Side-chain swaps in a minibinder against a DUF5615 protein

The binder covers a surface formed by a helix, the stretch that follows it, and both chain ends of a DUF5615 domain-containing protein from the Terrabacteria group. Hydrophobic side chains occupy this patch alongside charged ones, facing helices 2 and 3 of the 94-residue minibinder. All structures and binding effects here are predicted by computer, and none is measured.

Target sequence: MAIALYMDENVPRQILLGLRLRGVDVLSVQEEQRSGDPDPQVLARANKLQRVLFTRDDDFLAIANQLLQEETNFIGIIYAAQQMASIGVCVRDLELIAKVSDLEDFANHIQYLPL

Starting binder: NDDEELTVAEVERIAEAYVKEARRLIRELNEYAYDDEEVERLSEQLADVLERARKLLRANRKRKTPKLKRYRREFKQLVNQFFAFLQEYRRRNQ

In silico complex, binder last:
């Protein structure tokens, strides 16, 4: 099975919809009616759902680095700074990652976009 | 149906073919790295081969022969090489 993604509330809807049109399994905080959840809860939800988190919010990088220092497991994060990756680049790279990677390879890993 | 199920030997042969094809495509990517149209074309072909390999190997994850262990390792290496190529290619063309 390809990697399934979880998206925080600030990810543009065009990225989510573009990925779905390309066959990628995507779920967002907004679609779960969890808007406003604190970042650690968003990551915890992604862990429970076994979905790799996609975010443009660098607060998640600080959380992930703390978890790495504590040796606490997390499902994995894909991060794209808004200035470094357009909507189109995010859709292209997320589709590639989701289709060619295994979930186990993302455990405790931060993948930066663009690839 | 037993007639629709691949044997271990068939899985090994197909996985080997995918790994060989992915290796060839990575070599061509490096050869044509300054040709944007070829990079796009070859990257699409490589992504397709890698996706097919992932699906095959995942569907057969409980089959653990020495060859399949090797092909899984080689597949992971090829995915990493592809991502490294893309990162360097895009850095150079920014």
């Amino acid at each position: 099975m390809a990697i399934a993604l979880y998206m925080d509330e600030n990810v543009p809807r065009q990225i989510l919809l573009g990925l779905r049109l390309r066959g990628v399994d995507v779920l967002s905080v907004q679609e779960e009616q969890r808007s406003g959840d604190p970042d650690p809860q968003v990551l915890a939800r992604a862990n429970k759902l076994q979905r790799v988190l996609f975010t443009r919010d660098d607060d998640f990088l600080a959380i992930a680095n703390q978890l790495l220092q504590e040796e606490t497991n997390f499902i994995g994060i894909i991060y794209a700074a808004q200035q470094m990756a357009s909507i189109g680049v995010c859709v292209r790279d997320l589709e590639l990652i989701a289709k060619v990677s295994d979930l186990e390879d993302f455990a405790n890993h931060i993948q930066y976009l663009p690839l | 149906n037993d007639d629709e199920e691949l044997t271990v030997a068939e899985v090994e042969r197909i996985a080997e073919a995918y790994v060989k094809e992915a290796r060839r495509l990575i070599r061509e990517l490096n050869e044509y790295a300054y040709d944007d149209e070829e990079v796009e074309r070859l990257s699409e072909q490589l992504a397709d081969v890698l996706e097919r390999a992932r699906k095959l190997l995942r569907a057969n994850r409980k089959r653990k022969t020495p060859k399949l262990k090797r092909y899984r390792r080689e597949f992971k290496q090829l995915v990493n090489q592809f991502f490294a190529f893309l990162q360097e290619y895009r850095r150079r063309n920014q």

Each mutant is made from, and compared with, the current lead, meaning the best design so far. Swaps are always in the binder, and target residues are marked as such.

Q: What happens with R54→A in helix 2 and F83→H in helix 3?

A: The predicted effect is strongly negative, and no reliable complex emerges. R54 had lain against target A2, K99, V100 and S101, and F83 against target L96, I97, V100 and L115. Lost reach and added polarity in a greasy patch could both contribute.

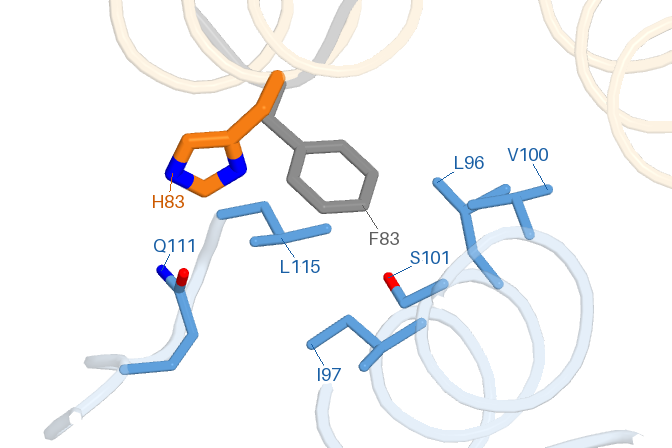
F83H laid onto the earlier pose near target L96, I97, V100 and L115, with the old side chain gray, the new one orange and target residues blue. Only one of the repeated predictions is pictured each time, with dashes for its possible hydrogen bonds; the discussion ignores those that don't recur across predictions.

Q: How does the charge reversal R54→E fare?

A: It scores far below the current lead, with its placement uncertain. Glutamate's side chain cannot donate the hydrogen bond that arginine makes to the backbone of target K99, and nearby target D102 may repel it.

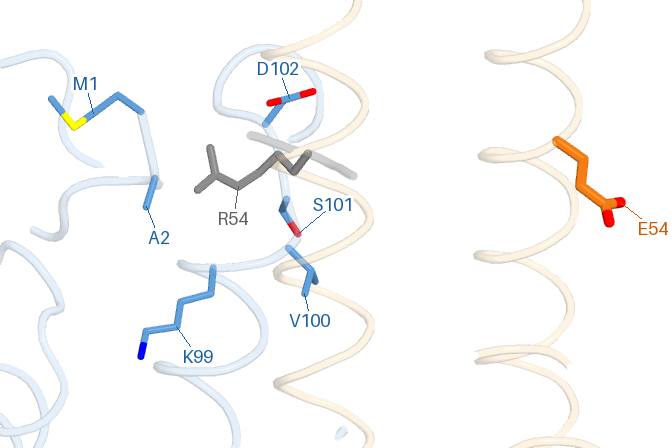
R54E laid onto the earlier pose near target K99, V100 and D102.

Q: What about K76→H and R90→W, both in helix 3?

A: This mutant is predicted to bind much more weakly and cannot be placed reliably. K76 had formed a salt bridge with target D105, and R90 with target D93. Neither replacement is normally charged, so either loss could matter.

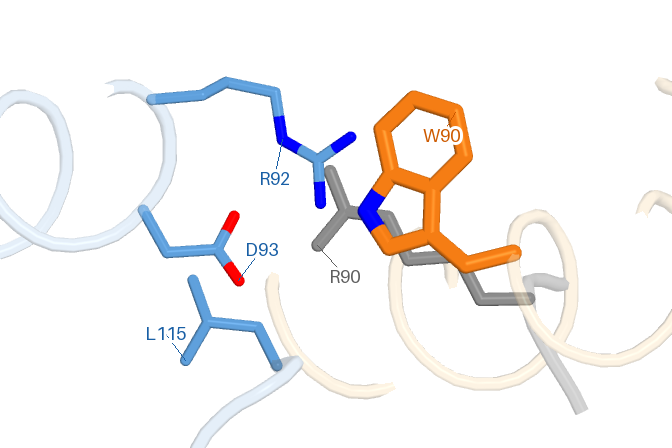
R90W with target R92, D93 and L115.

Q: What does R54→K do?

A: The predicted effect is large and negative, leaving no dependable binding geometry. Lysine keeps the charge, which suggests that in this design arginine's broad, hydrogen-bonding tip supplies something that charge alone does not.

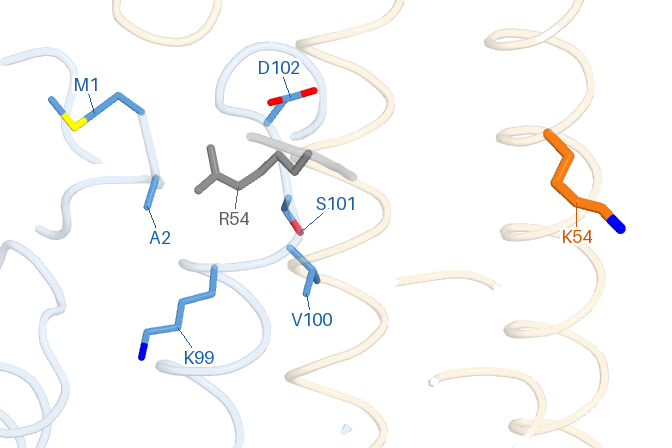
R54K laid onto the earlier pose near target A2, K99 and S101.

Q: How do E51→T in helix 2 and F82→H in helix 3 compare?

A: The mutant scores about level, so the current lead stays. T51 still meets target K99 and H82 still meets target L96, suggesting some tolerance at both sites. R54 trades its contacts with target A2 and K99 for target M1, the S101 backbone and D102.

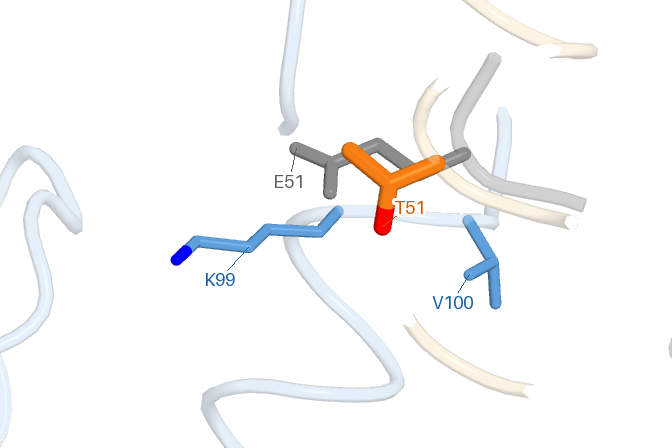
E51T with target K99 and V100.

Q: What if R54→E comes with K76→R?

A: The pair falls far below the current lead and has no trustworthy placement. Arginine keeps a positive charge available for target D105, but R54→E alone already produces a drop of this kind.

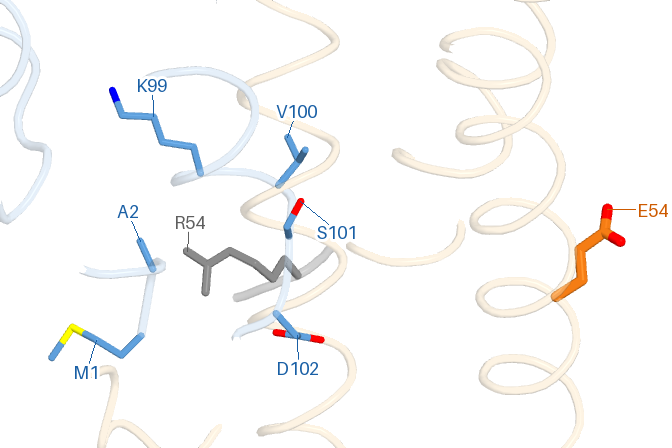
R54E laid onto the earlier pose near target V100, S101 and D102.

Q: What follows from V79→W and L86→M in helix 3?

A: Predicted binding is much weaker, and the complex is uncertain. V79 had only grazed target V100 and S101, while L86 rested against target L115. Tryptophan may be too bulky there, though its effect cannot be separated from methionine's.

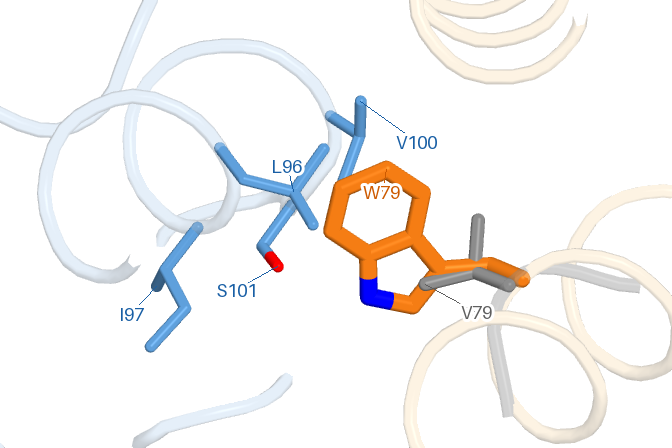
V79W laid onto the earlier pose near target L96, I97, V100 and S101.

Q: And E5→N in a loop, with R58→S in helix 2?

A: The predicted effect is positive, and both swaps enter the current lead. Position 5 has no lasting target contact either way. R58 gives up a salt bridge with target E104, and serine just brushes target M1 and D102. The contacts do not readily explain the gain.

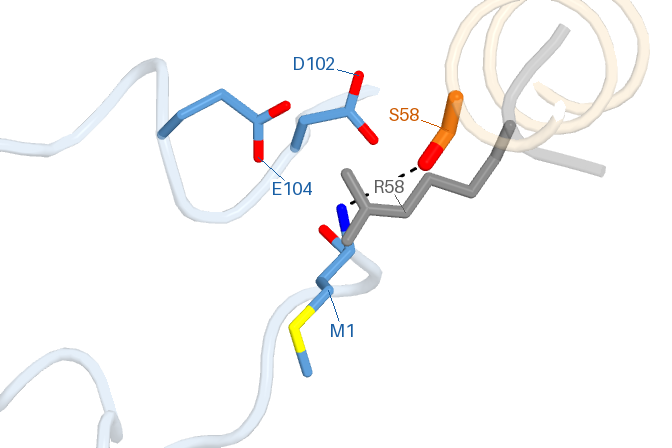
R58S with target M1, D102 and E104.

Q: What comes of E44→D in helix 2 and F82→L in helix 3?

A: This mutant is predicted to bind more tightly and becomes the current lead. Neither residue at 44 holds the target, and leucine keeps the hydrophobic contact with target L96. Binder D48 gains a salt bridge to target K99, which may help, but neither swap can be credited alone.

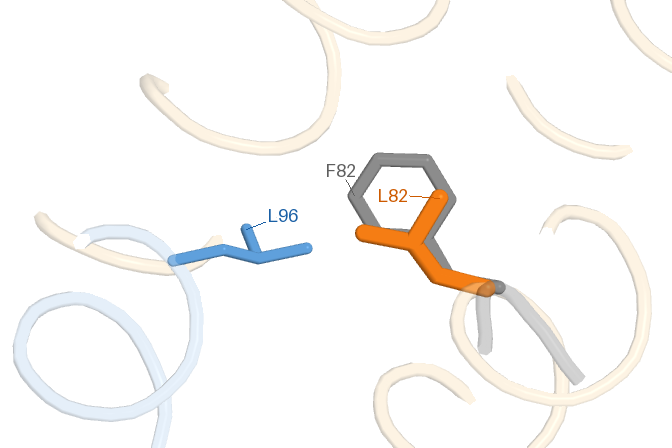
F82L with target L96.

Q: How does F75→H in helix 3 fare?

A: It scores above the current lead and is carried forward. Phenylalanine only skimmed target V100, whereas histidine hydrogen-bonds to its backbone, a plausible source of the gain. Binder S58 and Q87 add backbone bonds to target M1 and Y112 respectively, although R54 loses some packing and K76 its salt bridge.

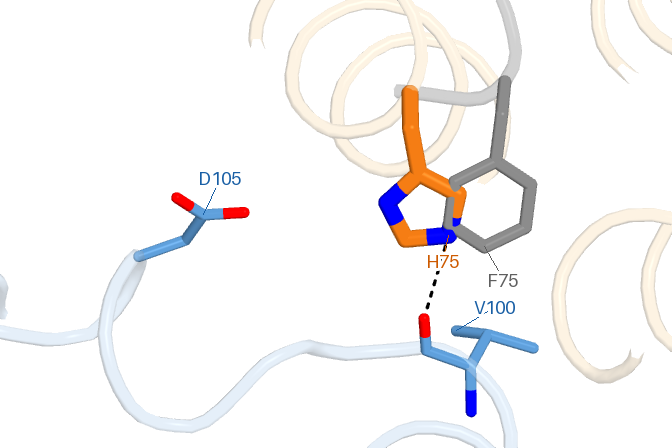
F75H with target V100 and D105.

Q: What does K69→I in helix 3 do?

A: The predicted effect is neutral, and the swap is left behind. Neither side chain steadily touches the target, which probably explains why removing the charge matters little.

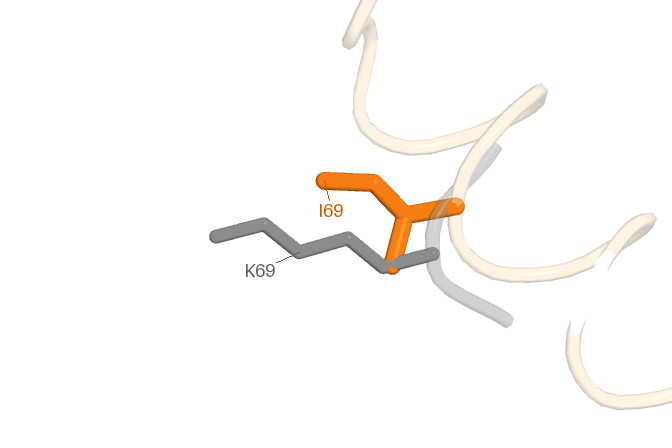
K69I, with no target residue close enough to draw.

Q: What about R54→V together with Q87→I in helix 3?

A: Predicted binding is about unchanged, and the current lead stands. V54 rests against target V100 and D102, without arginine's backbone bond. I87 keeps contact with target L115 but loses backbone bonds to target Y112 and P114. Arginine is thus dispensable in this combination, perhaps because the other changes compensate.

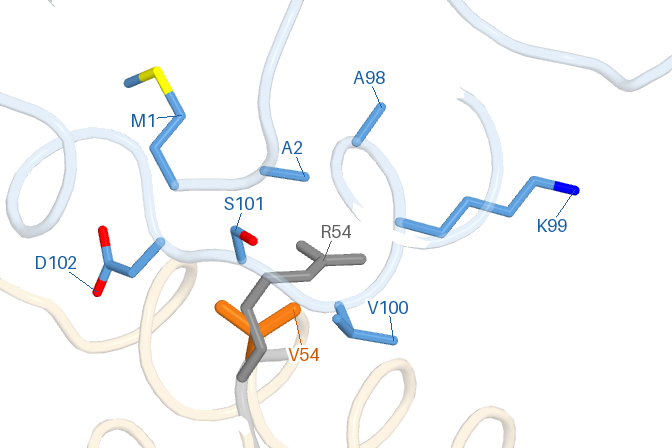
R54V with target K99, V100 and D102.

Q: How does R54→M paired with L86→G compare?

A: It scores far below the current lead, with no reliable placement. Glycine removes the side chain that met target L115 and tends to loosen helices, while methionine lacks arginine's hydrogen-bonding tip. The tolerated valine at 54 casts suspicion on glycine without isolating it.

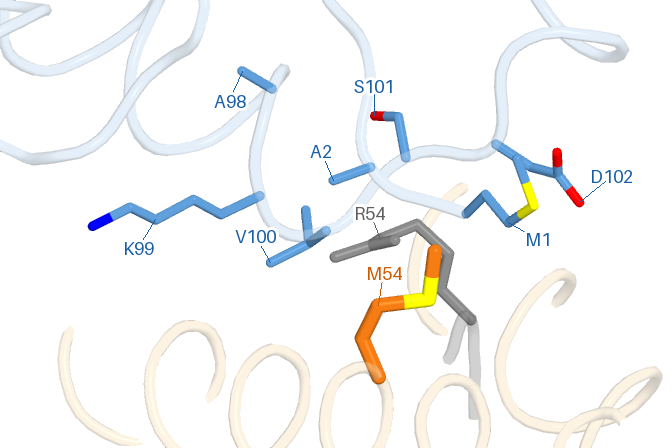
R54M with target A2, K99, S101 and D102.

Q: What happens with L50→K and E51→I in helix 2?

A: The predicted effect is strongly negative. K50 keeps contact with target V100, bonds to its backbone and pairs with target D102, while I51 still meets target K99. However, binder D48 loses its salt bridge and S58 its backbone bond. Those losses, or the cost of partly burying a charge, may outweigh the new bonds.

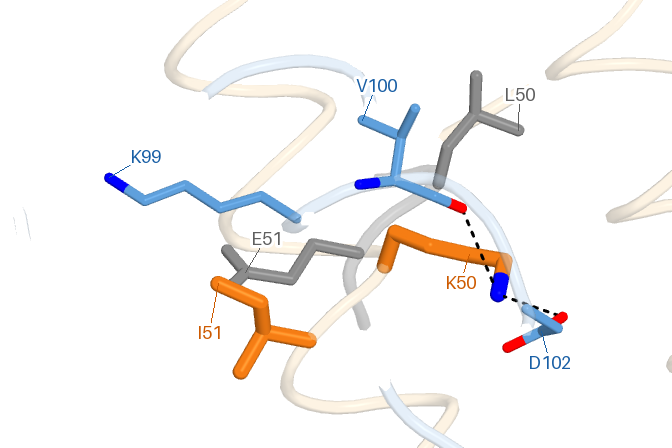
L50K and E51I with target K99, V100 and D102.

Q: And L50→Y with E51→Q?

A: This mutant is predicted to bind more weakly. The swapped positions still touch target V100 and K99, but binder L82 loses its packing against target L96, as does R90 against target R92. The larger ring may shift how the helices sit, though glutamine could contribute.

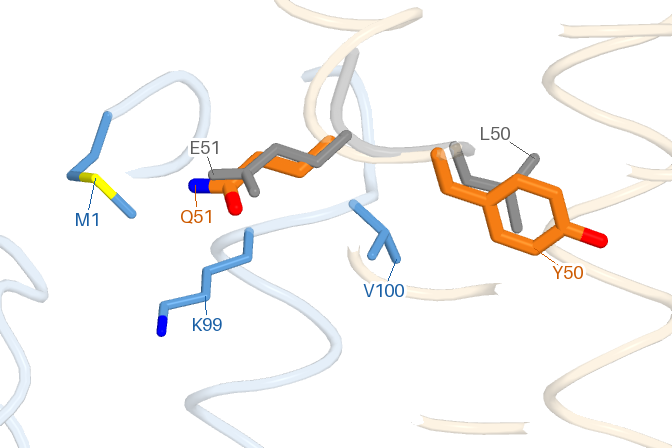
L50Y and E51Q with target M1, K99 and V100.

Q: What follows from F83→L?

A: It scores about level with the current lead and is not kept. Leucine retains target L96, I97 and L115 but no longer reaches target V100. A smaller hydrophobic side chain apparently suffices.

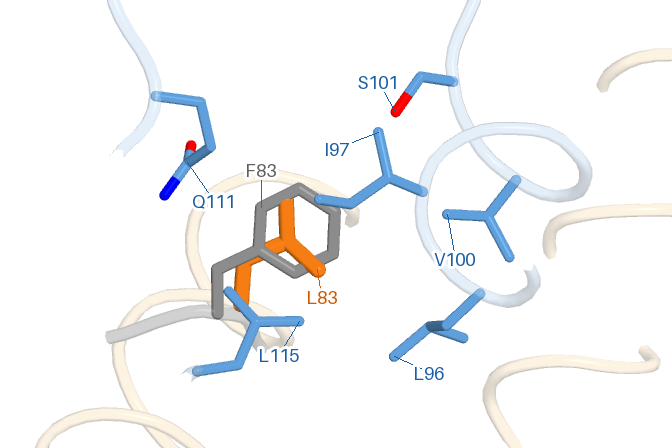
F83L with target L96, I97, V100 and L115.

Q: What does D48→Y in helix 2 do?

A: Predicted binding hardly changes, and the current lead stays. The salt bridge with target K99 disappears, and tyrosine finds no lasting contact. Either that bridge contributes little, or R54's renewed packing against target K99 and V100 offsets it.

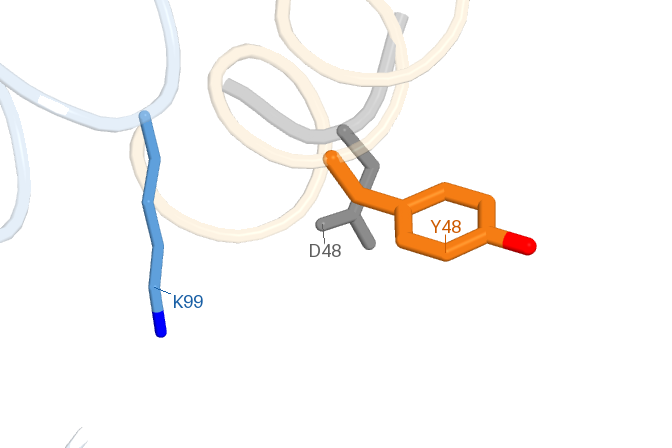
D48Y with target K99.

The best design overall carries E5→N, E44→D, R58→S, F75→H and F82→L. It scores far above the start, and its interface is predicted with confidence.

Final binder: NDDENLTVAEVERIAEAYVKEARRLIRELNEYAYDDEEVERLSDQLADVLERARKLLSANRKRKTPKLKRYRREHKQLVNQLFAFLQEYRRRNQ

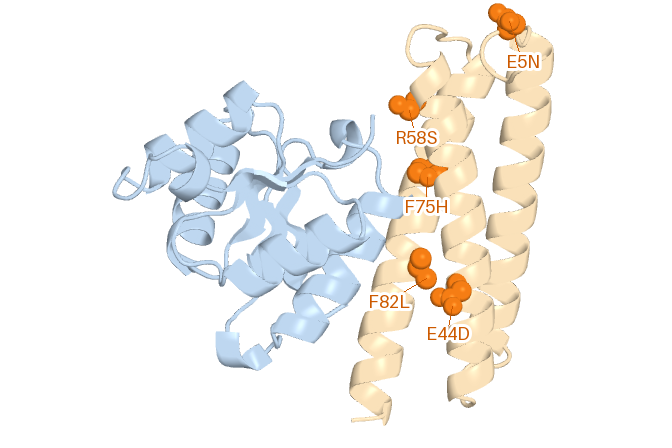
The whole final complex, with the target pale blue, the binder pale orange and side chains that differ from the start as orange spheres.

The predictions favor a hydrophobic center, with binder L50, V79, L82, F83 and L86 covering target L96, I97, V100 and L115. Leucine serves about as well as phenylalanine at 83. Around that center, they favor polar side chains that reach the target's backbone, most clearly histidine at 75. The best design also has serine at 58, K76 beside target D105 and R90 paired with target D93. Arginine is the safest choice at 54, although valine is tolerated alongside I87 in the improved design. Positions 48 and 69 appear permissive.

The predictions argue against glutamate or lysine at 54. On the less direct evidence of paired swaps, they also discourage charge or a large ring at 50, tryptophan at 79, histidine at 83, glycine at 86, and removing the positive charges at 76 and 90 together.